# A nanobody on the helices and loops of an acyl carrier protein

The surface covered by this nanobody ran across a helical face of an acyl carrier protein from Spirochaetales and onto the adjoining loops, where nonpolar side chains lay among acidic ones. All structures and effects on binding described here came from computation, not experiment.

Target sequence: MSNNEVFEKVKAIIADKLAVDEDSITRDSSFVNDLKADSMDILDLVSGFEEEFDITIPDDKGRAFETVGEAVDYLATLI

Starting nanobody: QVQLVESGGGLVQAGGSLRLSCAASGSTSGLMLMGWYRQAPGKQRELVAVINNGGDTRYADSVEGRSTISSDNAKNTVYLQLSSLKPEDTAVYYCNALVLDEDDDGLFYLYWGQGTQVTVSS

Residues are numbered sequentially along each chain, not by an antibody scheme. Every mutation was in the nanobody, and each step was made on, and compared with, the best design so far, called the working design.

## CDR3 along the target's loop

Step 1, p.Tyr109His in CDR3, left computed binding about the same. Tyrosine had rested on the target's Ala64. Histidine kept that contact and also packed against the target's Gly62, hydrogen-bonding to its backbone, but framework Gln44 lost its hydrogen bond to the target's Asp54. Either ring seemed acceptable here, and the starting sequence remained the working design.

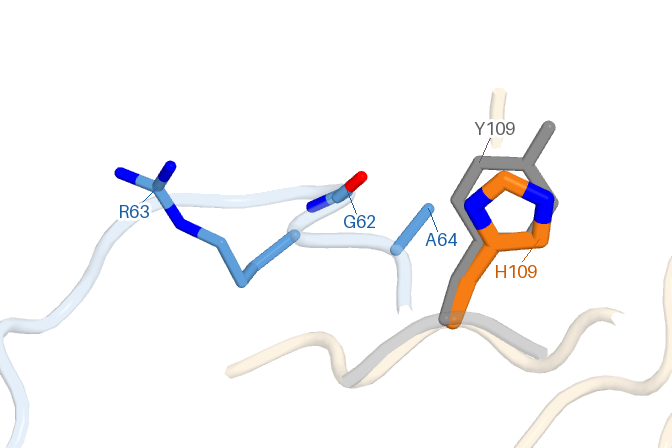
Close-up of p.Tyr109His by the target's Gly62, Arg63 and Ala64, with the old side chain gray, the new one orange and the target's residues blue. Here and below, any dashes link polar atoms that lie close in one sampled model; the description keeps to bonds found in a majority of the models.

With p.Tyr109Asn + p.Tyr111Lys in step 2, predicted affinity fell. These CDR3 tyrosines had lain against the target's Ala64 and Gly62, respectively, and without them the model could not place the nanobody reliably. Flat rings may cover such small residues better than polar, nonaromatic side chains do, though neither mutation was tested alone. Both were dropped.

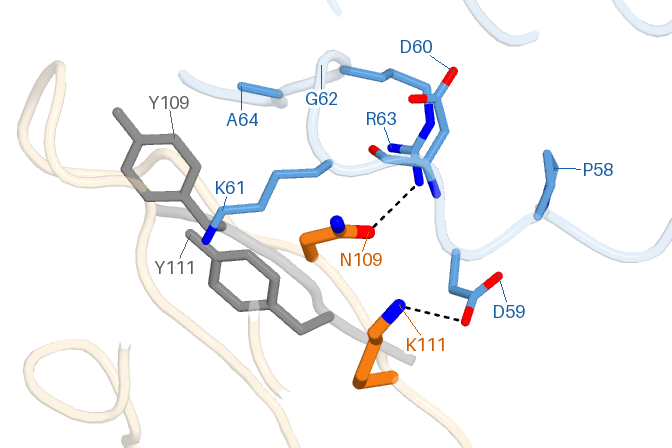
p.Tyr109Asn + p.Tyr111Lys beside the target's loop from Pro58 to Ala64.

Step 3 made the single mutation p.Leu110Ala, and the design was far less likely to bind, by the model. Leu110 had shared a backbone hydrogen bond with the target's Arg63; the alanine variant had no dependable pose. Alanine can form the same bond, so the loss probably lay in the side chain, whose bulk may have filled space or held CDR3 in shape. Leucine stayed.

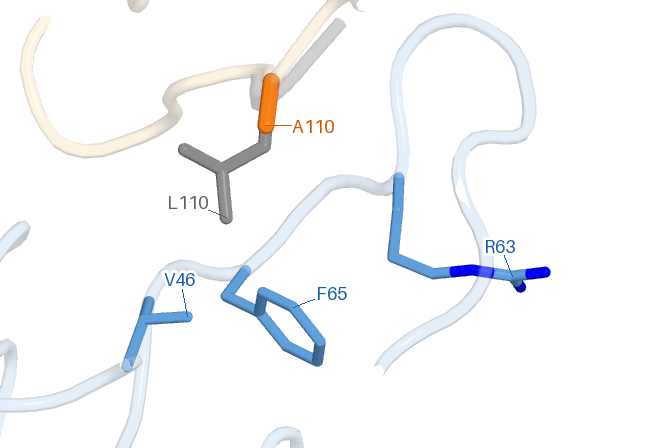
p.Leu110Ala with the target's Val46, Arg63 and Phe65.

In step 4, p.Leu107Arg + p.Leu110Ile outperformed the working design in silico and replaced it. Leu107 had only grazed the target, whereas arginine packed on the target's Ala64 and Glu66 and formed salt bridges with its Glu66 and Glu70. Ile110 preserved the backbone bond to the target's Arg63 and added packing on its Phe65. A positive charge beside glutamates and a branched hydrocarbon beside a ring were both plausible gains, and their shares could not be separated.

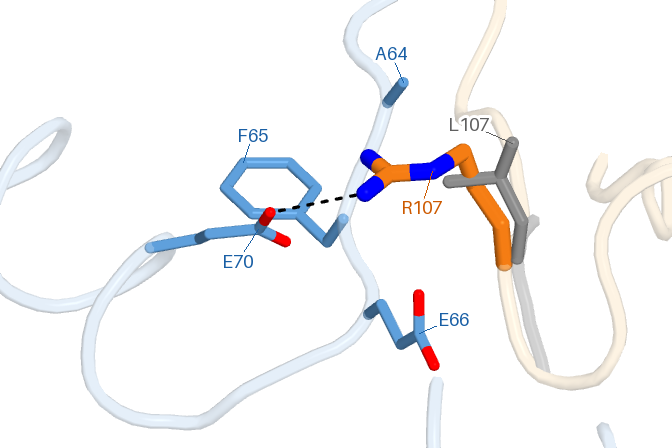
p.Leu107Arg near the target's Ala64, Phe65, Glu66 and Glu70.

Computed binding went up with p.Gly106Ser in step 5, and the mutation was carried forward. Glycine had made only glancing contact, but serine lay against the target's Glu66 and hydrogen-bonded to it. Nearby in CDR3, Tyr109 picked up the target's Gly62 while Arg107 let go of its Ala64. A small hydroxyl group is a natural partner for a carboxylate, and serine may also have made the loop less flexible.

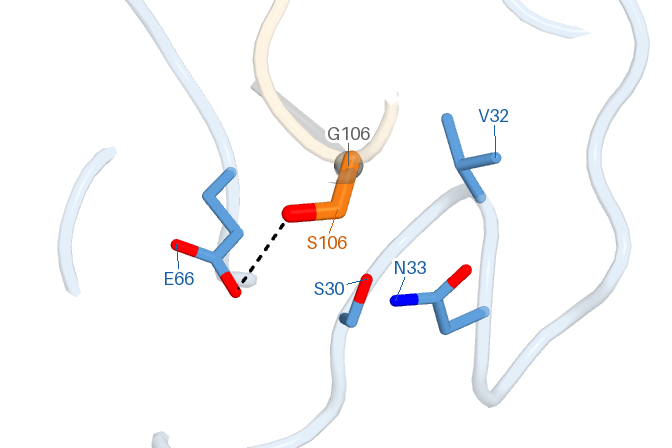
p.Gly106Ser among the target's Ser30, Val32, Asn33 and Glu66.

## The helical face and the neighbouring hydrophobic patch

Step 6 introduced p.Leu33Tyr in CDR1, which underperformed in silico and was set aside. Leucine had spanned the target's Ser39, Met40 and Leu43, and tyrosine no longer packed on Met40. Framework Tyr37 reached the target's Leu43, but Leu98 in CDR3 came away from its Ser39. The long, rigid ring apparently fitted this helix less well than a compact aliphatic group.

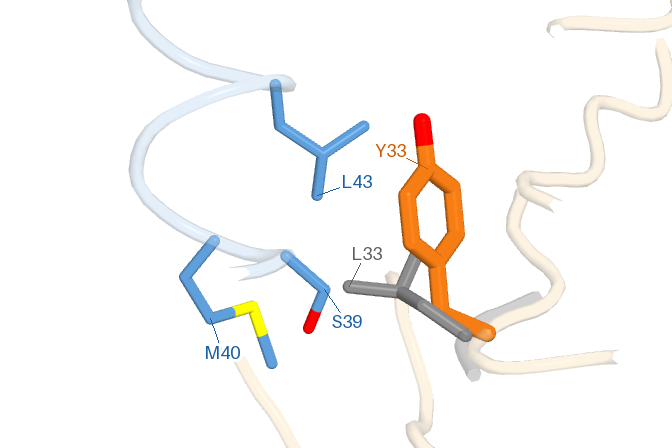
p.Leu33Tyr facing the target's Ser39, Met40 and Leu43.

Predicted affinity fell steeply in step 7, with p.Ser106Tyr + p.Phe108Trp. Tyrosine gave up serine's hydrogen bond to the target's Glu66 and leaned on its Val32 instead. Phe108 had nestled against the target's Phe31, Ile42 and Phe65. Tryptophan kept Ile42 and a backbone bond to Phe65, but left both target rings for Val32, Asp38 and Ser39. Either larger side chain may have been too big for its site, and neither was kept.

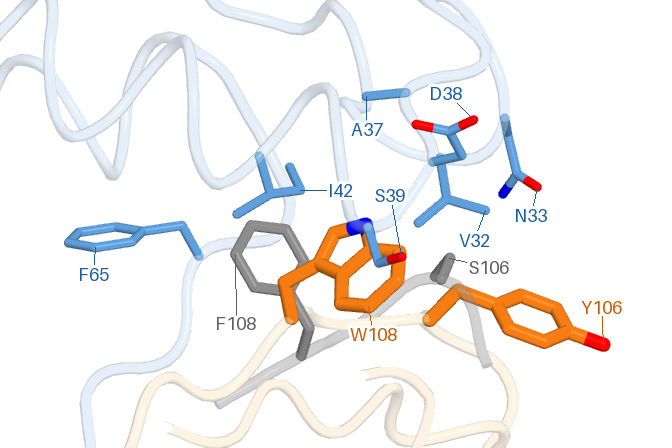
p.Ser106Tyr + p.Phe108Trp with the target's Val32, Asp38, Ser39, Ile42 and Phe65.

Step 8 combined p.Met32Leu + p.Asp105Leu + p.Ser106Leu, and computed binding went down sharply. In CDR1, leucine only brushed the target's Ser39, where methionine had packed. Position 105 went from faint contact to none that lasted. Leu106 touched the target's Val32, Asn33 and Glu66 but could not supply serine's hydrogen bond. That loss, shared with the previous step, was one possible cause, and exposed hydrocarbon at a polar edge was another. The set was discarded.

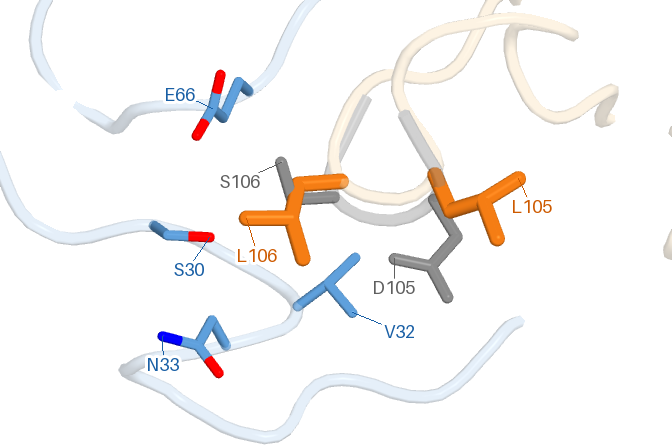
p.Asp105Leu + p.Ser106Leu near the target's Ser30, Val32, Asn33 and Glu66.

The CDR3 mutation p.Leu98Ile, in step 9, made no appreciable difference to predicted affinity. Isoleucine retained leucine's packing on the target's Ser39 and Ile42 and extended it to Leu43, which framework Tyr37 now also touched. The helix seemed to accept either isomer, and the added contacts brought no clear advantage. The working design was unchanged.

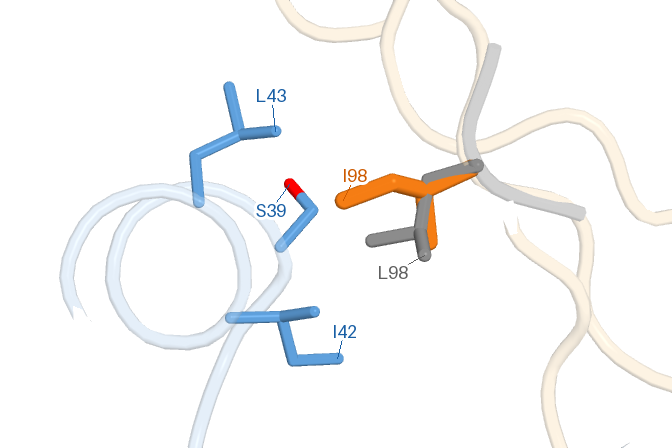
p.Leu98Ile against the target's Ser39, Ile42 and Leu43.

After p.Leu33Thr + p.Asn96Asp + p.Phe108Ala in step 10, the nanobody was much less likely to bind, by the model. No trustworthy pose emerged, so only the old contacts offered clues. Leu33 had covered the target's helix and Phe108 its hydrophobic patch, and both replacements were smaller. Asn96 in CDR3 had scarcely met the target's Leu43, and aspartate added negative charge against an acidic protein. Any of these could have contributed, and none was retained.

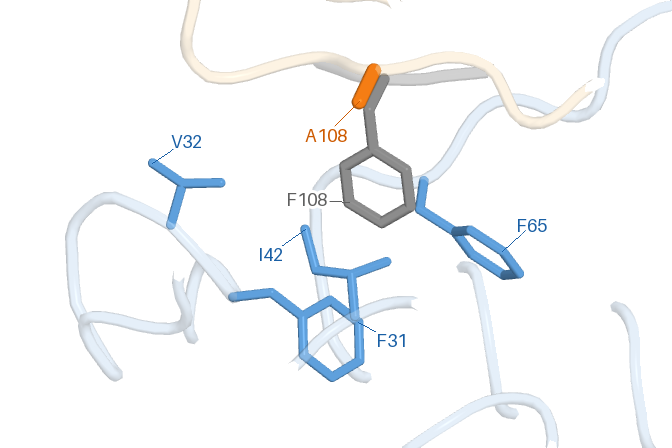
p.Phe108Ala with the target's Phe31, Val32, Ile42 and Phe65.

Step 11 changed CDR2 with p.Val50Ile + p.Asn52Tyr, which underperformed by a wide margin in silico and was not adopted. Val50 and Asn52 had both packed on the target's Met40, and Val50 on its Leu43 too. The variant settled in a different pose, with Ile50 against the target's Asp38 and Tyr52 against its Val32 and Lys36, hydrogen-bonded to the lysine's backbone. The original fit around Met40 may have lacked room for the combined bulk.

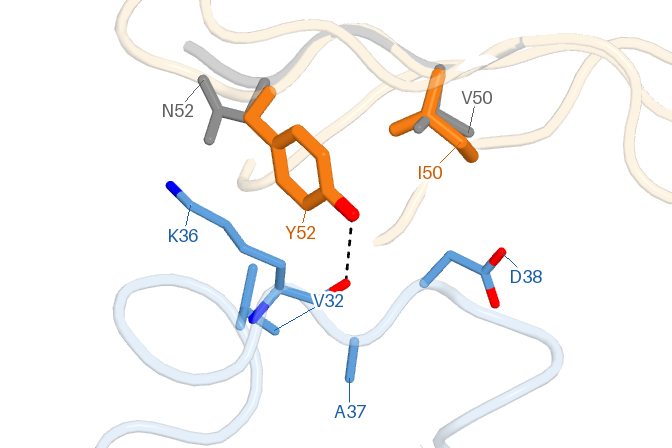
p.Val50Ile + p.Asn52Tyr near the target's Val32, Lys36 and Asp38, with the old binder laid onto the new pose.

In step 12, p.Leu98Phe + p.Phe108Tyr brought a large drop in computed binding. Phe98 packed on the target's Ile42 and Leu43 but lost Ser39, and Leu33 in CDR1 lost the target's Leu43. Tyr108, like tryptophan earlier, kept its backbone bond while moving off the target's Phe31 and Phe65 toward Val32 and Ser39. The hydroxyl may have suited that nonpolar patch poorly, or the new ring at 98 may have crowded its neighbours. Both were left behind.

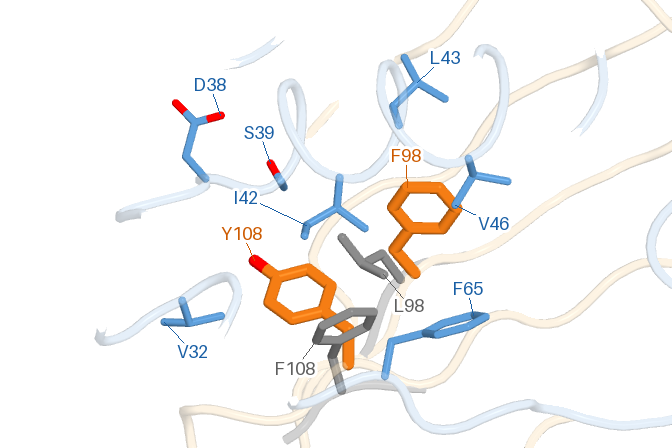
p.Leu98Phe + p.Phe108Tyr with the target's Val32, Ser39, Ile42, Leu43 and Phe65.

## The rim of the interface and the flanks of CDR3

Predicted affinity held roughly level in step 13, with p.Met32Arg + p.Asn52Arg. Arg52 stayed on the target's Met40 and added a salt bridge to its Asp38, so a long, flexible side chain could fit here. However, Arg32 had little of methionine's contact with the target's Ser39, and Val50 slipped off its Leu43. Gains and losses may have cancelled, and the working design stood.

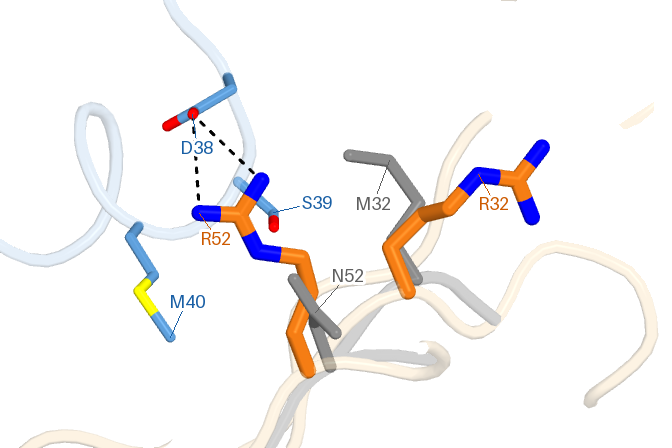
p.Met32Arg + p.Asn52Arg beside the target's Asp38, Ser39 and Met40.

Step 14 brought together p.Met32Gln + p.Leu98Ile + p.Asp104Asn; predicted affinity rose, and this became the working design. Gln32 only skimmed the target's Ser39. Ile98 and Tyr37 again reached the target's Leu43, and Ile110 gained packing on its Ile42. In CDR3, Asp104 had sat close to the like charge of the target's Glu66, a repulsion that neutral asparagine removed. Since p.Leu98Ile alone had changed little, charge relief was an appealing explanation, but glutamine or the combination could also have been responsible.

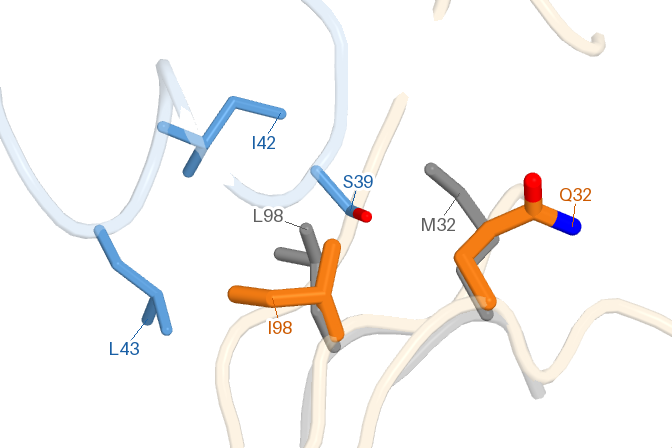
p.Met32Gln + p.Leu98Ile with the target's Ser39, Ile42 and Leu43.

Computed binding went down heavily with p.Arg107Gly + p.Tyr109Leu in step 15. Arg107 had been packing on the target's Ala64 and Glu66, and glycine made only slight contact. Leu109 kept the target's Gly62 and Ala64 but lost Arg63. Although unmutated, Phe108 shifted from the target's Phe31 and Phe65 to its Val32, Asp38 and Ser39. This suggested that one or both neighbours had helped to seat the ring, and the pair was dropped.

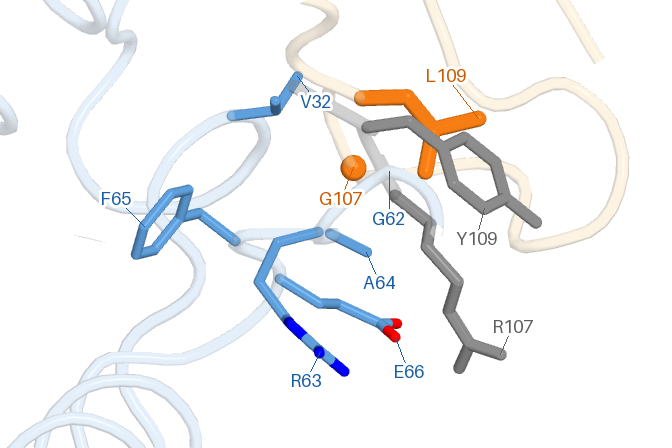
p.Arg107Gly + p.Tyr109Leu along the target's Gly62 to Glu66, with its Val32 also drawn.

Step 16, p.Ile98Leu + p.Asn104His + p.Tyr111Val, left the design far less likely to bind, by the model, and was not kept. Leu98 and Tyr37 lost the target's Leu43, Tyr109 its Arg63 and Ile110 its Ile42. Arg107 gained a hydrogen bond to the target's Ala64 backbone and a salt bridge to its Glu70. Positions 104 and 111 had little or no contact before or after. With the isomers at 98 nearly equivalent earlier, the contacts did not explain so large a fall; a change in CDR3 shape was possible.

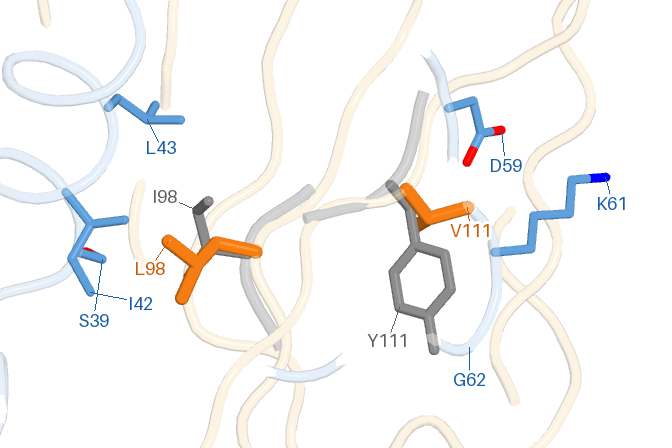
p.Ile98Leu + p.Tyr111Val with the target's Ser39, Ile42, Leu43, Asp59, Lys61 and Gly62.

In step 17, the CDR2 mutation p.Asp56Gly performed about as well in silico as the working design. Aspartate and glycine alike lay at the fringe of the target's Met40. Removing a negative charge here, with no repulsive contact to relieve, seemed to matter little, and aspartate stayed.

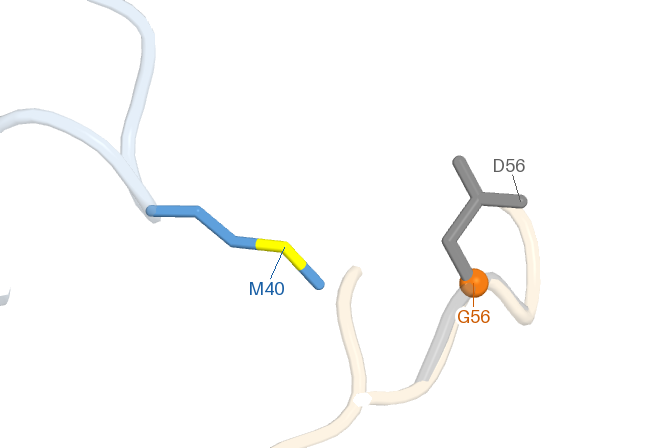
p.Asp56Gly near the target's Met40.

## The complex and the target's preferences

The best design overall came from step 14 and carried p.Met32Gln + p.Leu98Ile + p.Asp104Asn + p.Gly106Ser + p.Leu107Arg + p.Leu110Ile. It far outperformed the starting nanobody in silico, and its interface was predicted with confidence.

Final nanobody: QVQLVESGGGLVQAGGSLRLSCAASGSTSGLQLMGWYRQAPGKQRELVAVINNGGDTRYADSVEGRSTISSDNAKNTVYLQLSSLKPEDTAVYYCNAIVLDEDNDSRFYIYWGQGTQVTVSS

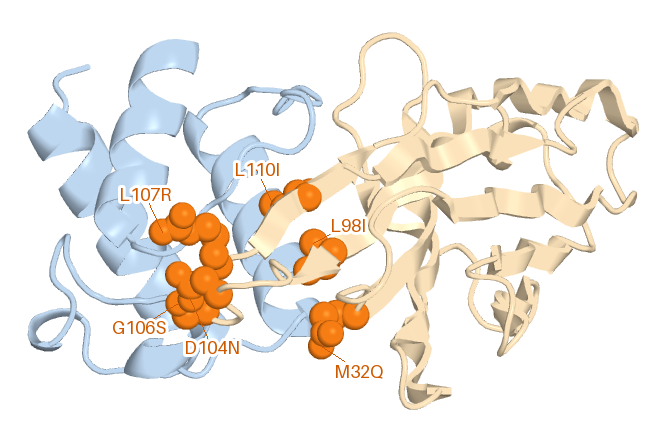
The whole final complex, with the target pale blue, the nanobody pale orange and the side chains that differ from the start as orange spheres.

On the target's helix around Ser39, Met40, Ile42 and Leu43, the predictions favored compact aliphatic side chains: Leu33, Val50, and isoleucine or leucine at 98. Around these, Tyr37 hydrogen-bonded to the target's Ser47, Arg58 paired with its Asp44 and Arg45 with its Glu50, and Trp112 rested on its Asp59, although those nanobody positions were never varied.

In CDR3, they favored Phe108 seated against the target's Phe31, Ile42 and Phe65, with a ring at 109 over the adjoining loop and a sizeable aliphatic residue at 110. Beside the target's Glu66, the preferred pattern was a small hydrogen-bond donor at 106, arginine at 107 and asparagine at 104, with only the serine's benefit shown in isolation.

The clearest things to avoid, by the model, were alanine at 110 and tyrosine at 33. Combined mutations also cautioned against bulk at 106, replacing Phe108 or Tyr111, stripping the side chain from 107, and enlarging 50 and 52 together.